# A nanobody against an AgmX/PglI C-terminal domain-containing protein

The target is an AgmX/PglI C-terminal domain-containing protein from Marinobacter.

Target sequence, possibly a single domain: MQPALRGSITPELVIEKNGTVSRCSIAESTLNEPKLEARICNRLRLVNFGAVSGVTQTVIRYPIELLPG

Starting nanobody, numbered sequentially like the target: QVQLVESGGGSVQAGGSLRLSCAASGYTRSIPKVGWFRQAPGKEREGVAALYTSDGNTYYADSVKGRFTVSLDNAKNTVYLQMNSLKPEDTALYYCAALSFALDSSGNLLSNNYWGQGTQVTVSA

In silico complex, binder last:
Amino acid sequence: MQPALRGSITPELVIEKNGTVSRCSIAESTLNEPKLEARICNRLRLVNFGAVSGVTQTVIRYPIELLPG
Amino acid sequence: QVQLVESGGGSVQAGGSLRLSCAASGYTRSIPKVGWFRQAPGKEREGVAALYTSDGNTYYADSVKGRFTVSLDNAKNTVYLQMNSLKPEDTALYYCAALSFALDSSGNLLSNNYWGQGTQVTVSA
């Protein structure tokens, strides 16, 4: 049984024109868990944000909080 | 978990305007991107407009730049698409979409795309 974690993590994502994530780094984190932070970034690189014609590269920072329960 | 309901579609003559609404309900706290897509008969679905909730920046397909504006009302959990100077080529079924992120209690990242059922926009010459 894994312990329940509380907190948030704020990745910085570079999103390409086609919606794919080309870069992920951790801008802020309260988790204090480097292996978990790396895993989250690796998973985020698999997310597709969807293409919008005429959009170039986009950089975002988005706080993600742990699910309740 | 997240439900999206579009409204505001209808018929309008070329040059007219419509405002689409997308009301979000359910668990909406971790939605980094919202947007609008459209699909005309016999064509592939295309992204029309997007809004990133972290900074409020908006992005548009070239075919709608300067005519369409996406916006978000956080108090109502509602995304809008203001469509001006409509052309017959804008005729399509318009969908709102939301990308959701969450971390479960074990720290696993969950991501989902949610889609509305669509609202029809018809622009006659």
């Amino acid at each position: 049984m894994q312990p329940a974690l509380r907190g948030s993590i704020t990745p910085e994502l570079v999103i390409e024109k086609n919606g794919t994530v080309s870069r992920c780094s951790i801008a802020e984190s309260t988790l204090n868990e480097p292996k978990l932070e790396a895993r989250i970034c690796n998973r985020l690189r698999l997310v597709n944000f969807g293409a919008v014609s005429g959009v170039t590269q986009t950089v975002i920072r988005y706080p993600i909080e742990l699910l309740p329960g | 978990q997240v439900q999206l309901v579009e409204s505001g579609g209808g018929s309008v003559q070329a040059g007219g305007s419509l405002r689409l609404s997308c009301a979000a309900s359910g668990y909406t706290r971790s939605i980094p991107k919202v947007g609008w897509f459209r699909q005309a008969p016999g064509k592939e679905r295309e992204g029309v407009a997007a809004l990133y909730t972290s900074d409020g920046n908006t992005y548009y397909a070239d075919s709608v730049k300067g005519r369409f504006t996406v916006s978000l009302d956080n108090a109502k959990n509602t995304v809008y698409l203001q469509m001006n100077s409509l052309k017959p080529e804008d005729t399509a079924l318009y969908y709102c979409a939301a990308l959701s992120f969450a971390l479960d209690s074990s720290g696993n990242l969950l991501s989902n795309n949610y889609w509305g059922q669509g609202t029809q926009v018809t622009v006659s010459a």

Every structure and effect described here comes from computational prediction of the interface, and none is measured.

## 1. A102D

The binder's Ala102, in CDR3, has no lasting contact with the target. With aspartate in its place, computed binding goes up, and the variant becomes the best design so far.

Asp102 makes no lasting contact either. Elsewhere, binder Ser30 meets target Tyr62 and binder Ser111 meets target Val47, while binder Arg29 loses a hydrogen bond and a salt bridge. The benefit may be indirect; the contacts do not explain it.

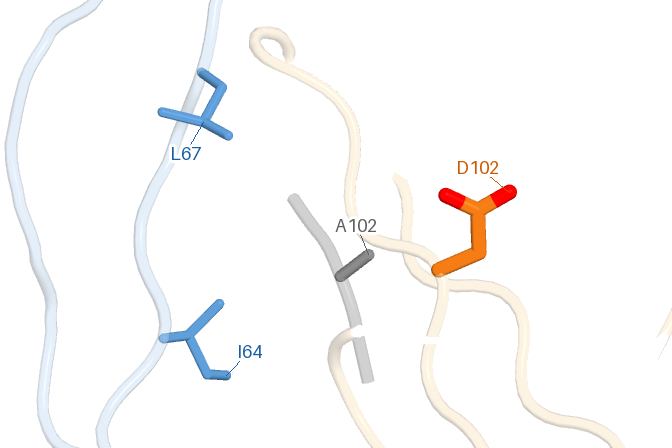
A102D near target Ile64 and Leu67, with the old side chain gray, the new one orange and target residues blue. Throughout, dashed lines are the polar contacts of just the one model drawn; the text counts only contacts that most of the models share.

## 2. S30R, L110I and S111V

In CDR1, Ser30 rests against target Tyr62. In CDR3, Leu110 has no regular partner and Ser111 touches target Val47. Replacing all three leaves computed binding essentially unchanged, and the variant is set aside.

Arg30 reaches the target's Ile64 and hydrogen-bonds to its Glu65 backbone, Val111 adds target Arg43, and Ile110 remains unengaged. Binder Pro32, Phe101 and Leu103 each lose a nonpolar contact, so gains and losses may cancel.

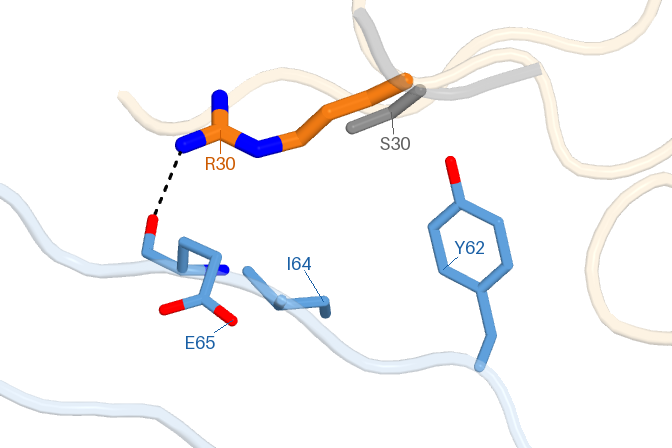
S30R with target Tyr62, Ile64 and Glu65.

## 3. L99I, G107K and S111V

All three positions lie in CDR3. Leu99 contacts target Val47 and Phe49, Gly107 skims the target helix from Leu36 to Arg43, and Ser111 touches target Val47. This variant is a better predicted binder, and all three substitutions are carried forward.

Ile99 keeps only Phe49, and Val111 again adds Arg43. Lys107 lies against target Leu36, forms a salt bridge with target Glu33 and hydrogen-bonds through its backbone to target Arg39. A long hydrocarbon stem with a positive tip suits a leucine beside a glutamate, although lysine's share of the gain is not isolated.

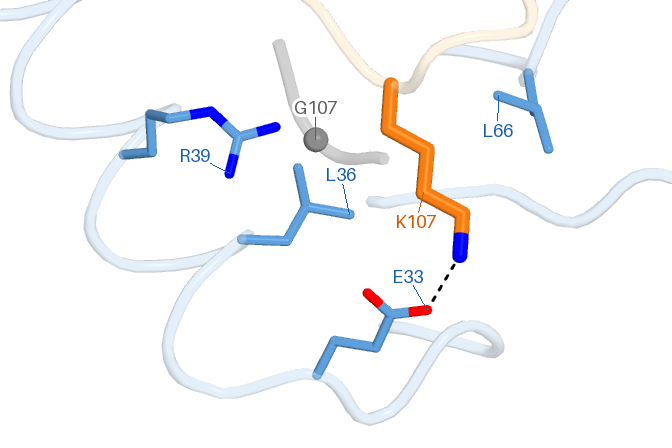
G107K with target Glu33, Leu36, Arg39 and Leu66, the old binder laid onto the new pose.

## 4. L109I

Leu109 of CDR3 sits against the target helix at Ile40, Arg43 and Leu44. Its isomer isoleucine makes no appreciable difference to computed binding, so leucine stays.

Ile109 keeps Ile40 and Arg43 but lets go of Leu44, while binder Phe37 and Lys107 pick up contacts. The site appears to tolerate a change of shape when size and hydrophobicity are preserved.

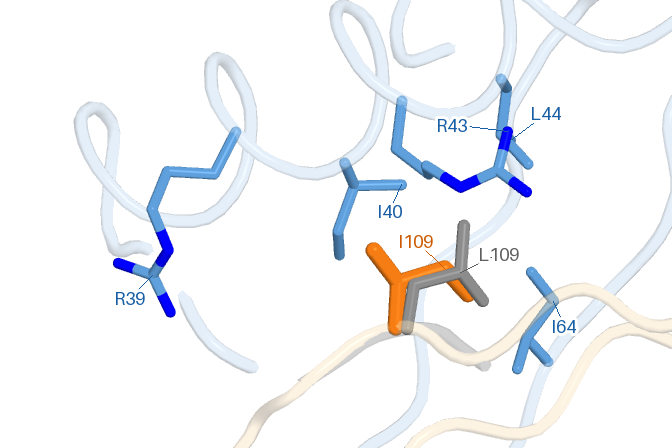
L109I with target Arg39, Ile40, Arg43, Leu44 and Ile64.

## 5. D104E

Asp104 of CDR3 only grazes target Leu66 and Leu67. Lengthening it to glutamate is expected to hurt, and aspartate is retained.

Glu104 brushes Leu66 alone. Its binder neighbour Leu103 gains target Ile64 but loses a backbone hydrogen bond with Leu67, and binder Asp102 and Lys107 each lose a contact. Since the charge is unchanged, the shorter side chain probably matters for the shape of the loop.

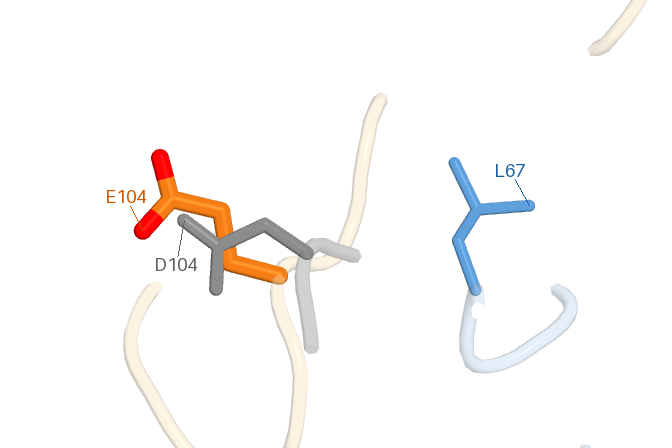
D104E beside target Leu67.

## 6. Y59L, I99V and S105R

Tyr59 of CDR2 lies against target Val55 and Thr58. In CDR3, Ile99 contacts target Phe49, and Ser105 hovers by the target's tail, Leu66 to Gly69. Computed binding drops sharply with these substitutions, and none is kept.

Leu59 exchanges Thr58 for target Val52, Val99 still touches Phe49, and Arg105 merely brushes Gly69. Two side chains shrink against largely nonpolar surfaces and a new charge finds no partner; any of these could contribute.

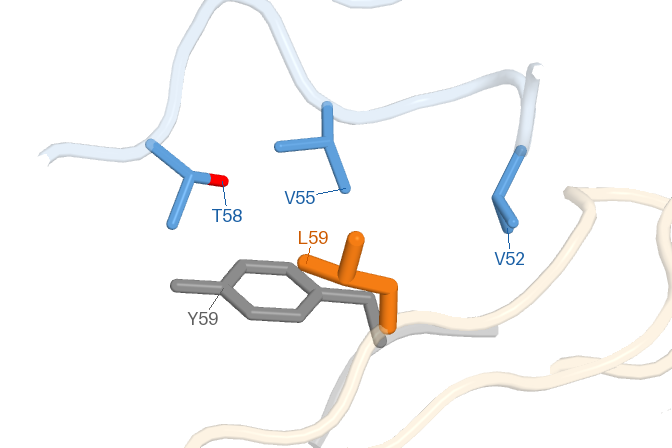
Y59L with target Val52, Val55 and Thr58.

## 7. S105P

The binder's Ser105, only loosely associated with the target's tail, now becomes proline. The substitution is expected to help, and it joins the best design so far.

Pro105 settles against target Leu67, Pro68 and Gly69. Binder Lys107 gains target Leu66, although binder Asp102 loses Leu67. Proline's ring offers a compact nonpolar surface and restricts the backbone, which may hold CDR3 in a shape that fits the tail.

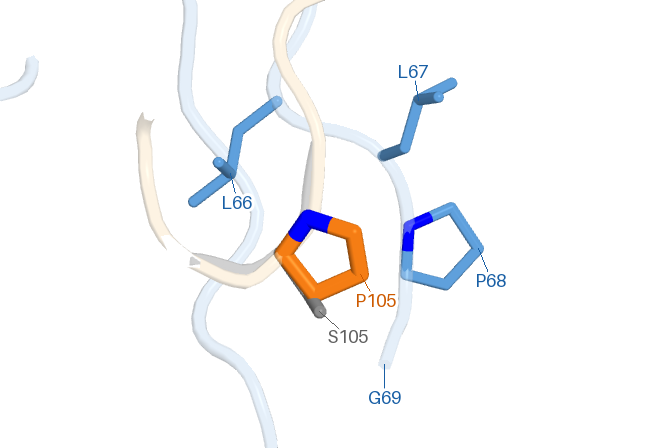
S105P with target Leu66, Leu67, Pro68 and Gly69.

## 8. L103I

Leu103 of CDR3 nestles against target Ile40 and Leu66, and its backbone hydrogen-bonds to that of target Leu67. The isoleucine variant is a much poorer predicted binder and is discarded.

Ile103 keeps both nonpolar partners and adds target Ile64, but the backbone bond disappears. Binder Phe101, Pro105 and Lys107 also lose contacts. Isoleucine branches right beside the main chain, which plausibly disturbs the pairing with the target's tail.

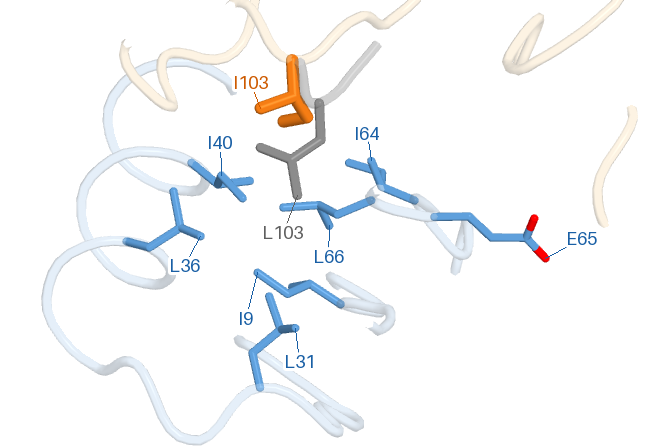
L103I among target Ile9, Leu31, Leu36, Ile40, Ile64, Glu65 and Leu66.

## 9. I31Y, K33R and L103I

In CDR1, the Ile31 backbone hydrogen-bonds to target Tyr62, and Lys33 both leans on target Phe49 and bonds to its backbone. Binder Leu103 holds target Ile40, Leu66 and Leu67 as before. Computed binding goes down, and the best design so far is unchanged.

Arg33 reproduces lysine's contacts, while Tyr31 only grazes Tyr62. Ile103 again lacks the backbone bond to Leu67. Given its effect alone, L103I is the likeliest cause, and the milder decline here leaves open that the CDR1 substitutions partly compensate.

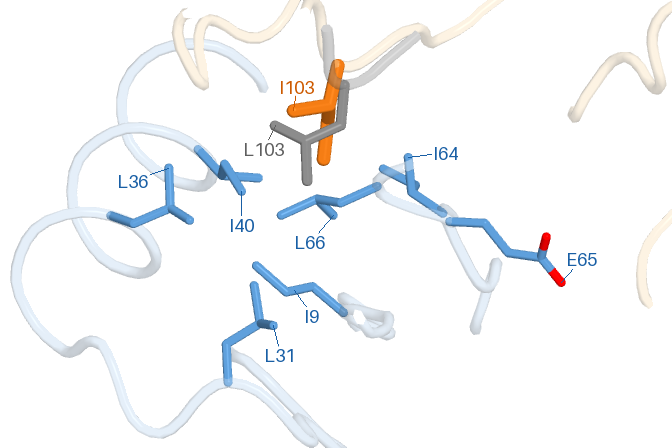
L103I in this combination, with target Ile40, Ile64, Leu66 and their neighbours.

## 10. I31Y, P32A and D55A

The binder's Ile31 and Pro32 both meet target Tyr62, through a backbone hydrogen bond and by close contact respectively. Asp55 of CDR2 has no consistent partner. Together the substitutions raise computed binding, giving a new best design so far.

Tyr31 is again peripheral, Ala32 keeps Tyr62, and Ala55 lightly touches the target strand from Thr58 to Ile60. Binder Ser54 gains a hydrogen bond to the backbone of target Arg61, and the backbone of binder Tyr60 gains one to target Ser53. Removing a proline and a charge may let the loops settle differently, but no single substitution can be credited.

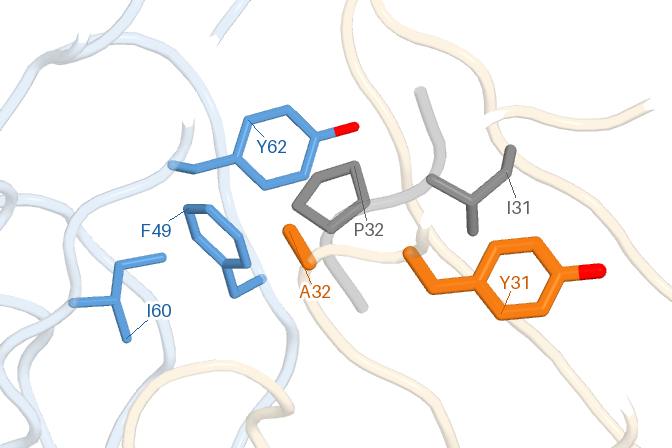
P32A and I31Y with target Phe49, Ile60 and Tyr62.

## 11. A50P

Ala50 of CDR2 makes only glancing contact with target Val52. Proline here is expected to hurt badly, and alanine stays.

Pro50 presses closer to Val52, but the pose shifts. New contacts form around target Phe49, Ala51 and Tyr62, while binder Ser30 and Ala32 lose their hold on Tyr62 and binder Lys33 loses its bond to the Phe49 backbone. Proline's rigid ring and missing amide hydrogen may distort the base of CDR2 and displace the binder.

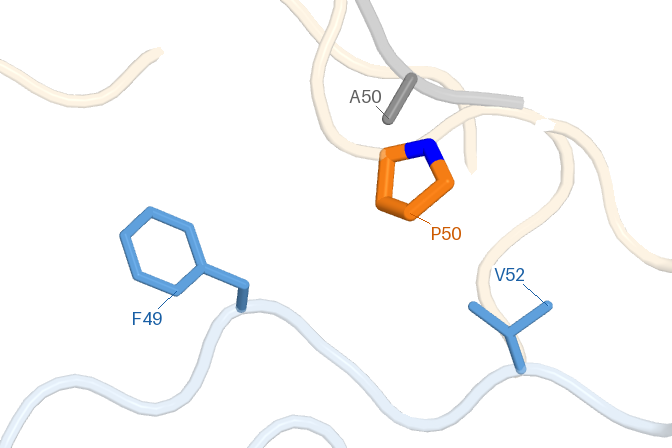
A50P with target Phe49 and Val52, the old binder laid onto the new pose.

## 12. Y52Q, F101Y and P105G

Tyr52 of CDR2 covers target Ile15, Phe49, Thr58 and Ile60. In CDR3, Phe101 fits among target Leu44, Val47, Phe49, Tyr62 and Ile64, and Pro105 touches target Gly69. The result is a far poorer predicted binder, which is not pursued.

Gln52 only skims the patch that tyrosine covered, Tyr101 loses Leu44, and Gly105 disengages. Each has a plausible cost: a lost aromatic face, a hydroxyl in a hydrophobic site, and a more flexible loop. Their shares cannot be separated.

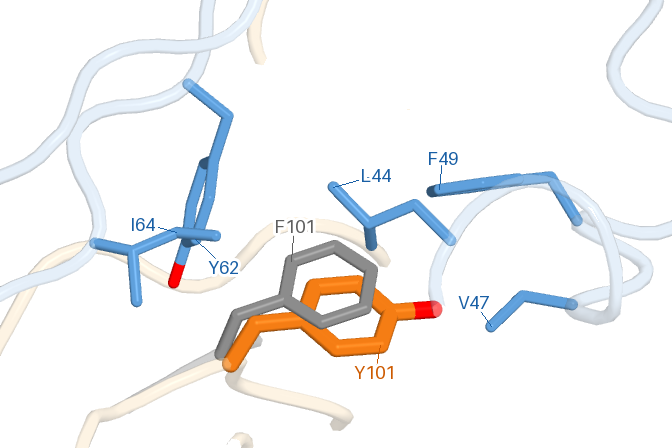
F101Y with target Leu44, Val47, Phe49, Tyr62 and Ile64.

## 13. R29K, Y59W and S100G

The binder's Arg29 forms a salt bridge with target Glu65. Its Tyr59 contacts target Val52 and Val55 and hydrogen-bonds to Thr58, while its Ser100 grazes target Tyr62. With all three replaced, computed binding falls, so the earlier residues remain.

Lys29 keeps the charge but not the salt bridge. Trp59 touches target Val52 and Ser53, giving up Val55 and the Thr58 bond, and Gly100 stays marginal. The lost polar links may be responsible, since chemically similar side chains can differ in reach and geometry.

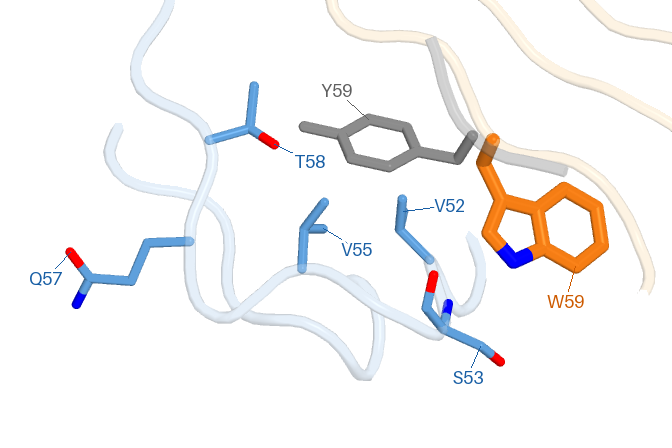
Y59W with target Val52, Ser53, Val55, Gln57 and Thr58.

## 14. I99L, S100L and F101V

Along CDR3, Ile99 touches target Phe49, Ser100 brushes target Tyr62, and Phe101 fills the hydrophobic site spanning both. This combination is expected to hurt and is dropped.

Leu99 keeps Phe49, and Leu100 finds no partner. Val101 retains Tyr62 and Ile64 on the target but no longer reaches its Leu44, Val47 or Phe49. An underfilled site is a reasonable explanation, though binder Arg29 also loses its salt bridge.

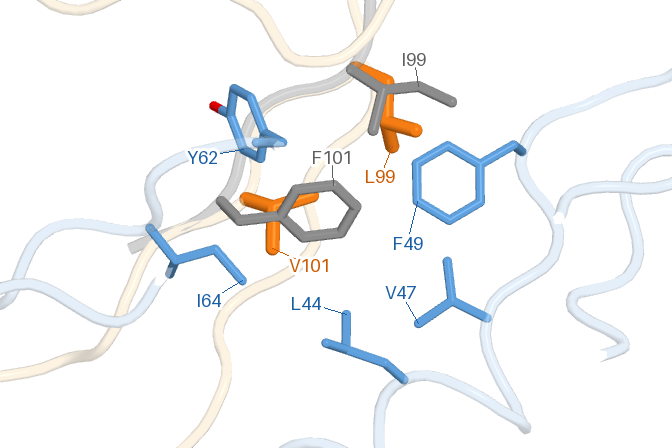
F101V and I99L with target Leu44, Val47, Phe49, Tyr62 and Ile64.

## 15. K33Y, S54L and Y59S

Binder Lys33 hydrogen-bonds to the target backbone at Phe49 and Gly50, and binder Ser54 does so at Arg61. Binder Tyr59 engages target Val52, Val55 and Thr58. Computed binding goes down steeply, and the variant is abandoned.

Tyr33 keeps Phe49 but loses Gly50. Leu54 cannot make serine's side-chain hydrogen bond and instead leans on target Tyr62, while Ser59 reaches only Val55. The combined loss of hydrogen bonds and aromatic coverage probably outweighs the new contacts.

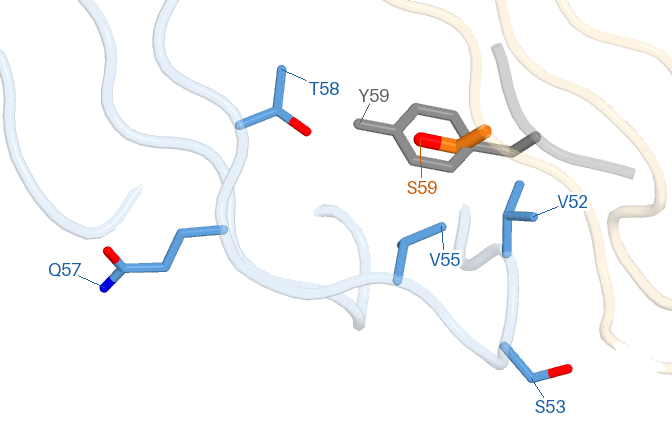
Y59S with target Val52, Ser53, Val55, Gln57 and Thr58.

## 16. F101G, L103I and K107G

Binder Phe101 occupies its hydrophobic site. Binder Leu103 now contacts target Ile9, Ile40, Ile64 and Leu66 and pairs with the backbone of Glu65 and Leu67. Binder Lys107 engages target Glu33, Leu36 and Arg39. Substituting all three gives a much poorer predicted binder, and none is adopted.

The glycines keep only backbone hydrogen bonds, to target Tyr62 and Arg39. Ile103 loses Ile9 and both backbone bonds, echoing its earlier behaviour. CDR3 appears weakened at several points at once.

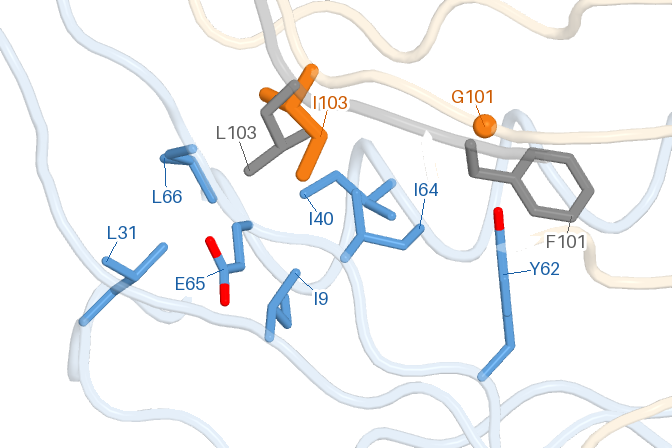
L103I and F101G with target Ile9, Leu31, Ile40, Tyr62, Ile64, Glu65 and Leu66.

## 17. L109R

In the best design so far, binder Leu109 lies against target Arg43, Leu44 and Ile64. Arginine is expected to hurt severely, so leucine is kept.

The prediction yields no reliable arrangement of the complex, so no new contacts can be assigned. A positive charge in a hydrophobic site beside the target's Arg43 is probably unfavourable, which fits the tolerance of uncharged isoleucine here.

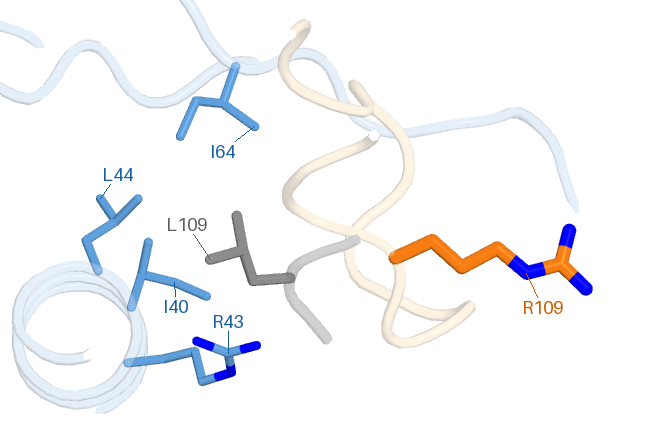
L109R with target Ile40, Arg43, Leu44 and Ile64, the variant laid onto the earlier design's pose.

## 18. F101A

The ring of binder Phe101 contacts target Leu44, Val47, Phe49, Tyr62 and Ile64. Trimming it to alanine lowers computed binding greatly, and phenylalanine stays.

Ala101 keeps the backbone hydrogen bond to Tyr62, but its only nonpolar partner is Ile64, which binder Leu103 now loses. This lone substitution isolates the side chain's importance, most likely as the filling for a broad hydrophobic site.

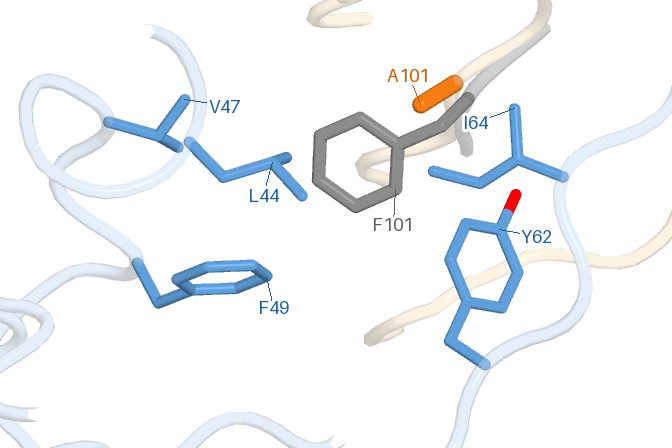
F101A with target Leu44, Val47, Phe49, Tyr62 and Ile64.

## 19. K33H, S54G and P105V

Binder Lys33 bonds to the target backbone at Phe49 and Gly50, binder Ser54 bonds to it at Arg61, and binder Pro105 touches target Gly69. The variant is a poorer predicted binder and is not kept.

His33 still rests on Phe49 but makes neither hydrogen bond, and Gly54 has no hydroxyl to offer Arg61. Val105 preserves the Gly69 contact without proline's backbone restraint. Lost hydrogen bonds and looser loops could both contribute.

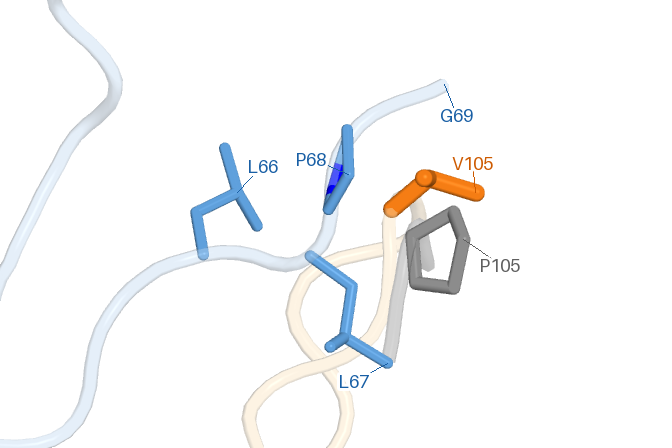
P105V with target Leu66, Leu67, Pro68 and Gly69.

## The final design and what the target wants

The best design overall is variant 10, carrying I31Y, P32A, D55A, L99I, A102D, S105P, G107K and S111V. It is a far better predicted binder than the starting nanobody, and its interface is modelled with confidence.

Final sequence: QVQLVESGGGSVQAGGSLRLSCAASGYTRSYAKVGWFRQAPGKEREGVAALYTSAGNTYYADSVKGRFTVSLDNAKNTVYLQMNSLKPEDTALYYCAAISFDLDPSKNLLVNNYWGQGTQVTVSA

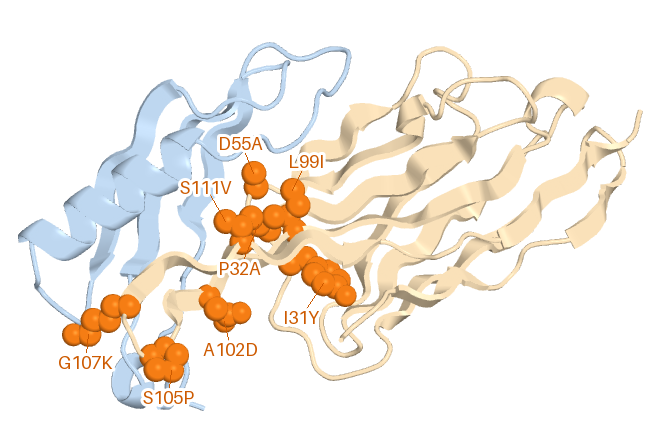
The final complex, with the target pale blue, the binder pale orange and the side chains that differ from the start as orange spheres.

The predictions favor a hydrophobic CDR3 of precise shape, and single substitutions give the firmest evidence. Binder position 101 wants phenylalanine to fill the site formed by target Leu44, Val47, Phe49, Tyr62 and Ile64. Position 103 wants leucine, which fits against target Ile40 and Leu66 while allowing backbone pairing with the tail. Position 109 accepts leucine or isoleucine against the target helix. Aspartate at 102 and 104 and proline at 105 are also favored, perhaps for shaping the loop.

Evidence from combined substitutions is less certain. It favors binder Tyr52 over target Ile15, Phe49 and Ile60, and binder Tyr59 against target Val52, Val55 and Thr58. It also favors polar groups with definite partners: binder Lys107 and Arg29 with target Glu33 and Glu65, and binder Lys33 and Ser54 with exposed target backbone.

The predictions argue against a small side chain at binder position 101, branching next to the backbone at 103, glutamate at 104, arginine at 109 and proline at 50. Across this surface, they tend to favor nonpolar contacts that leave the surrounding hydrogen bonds intact.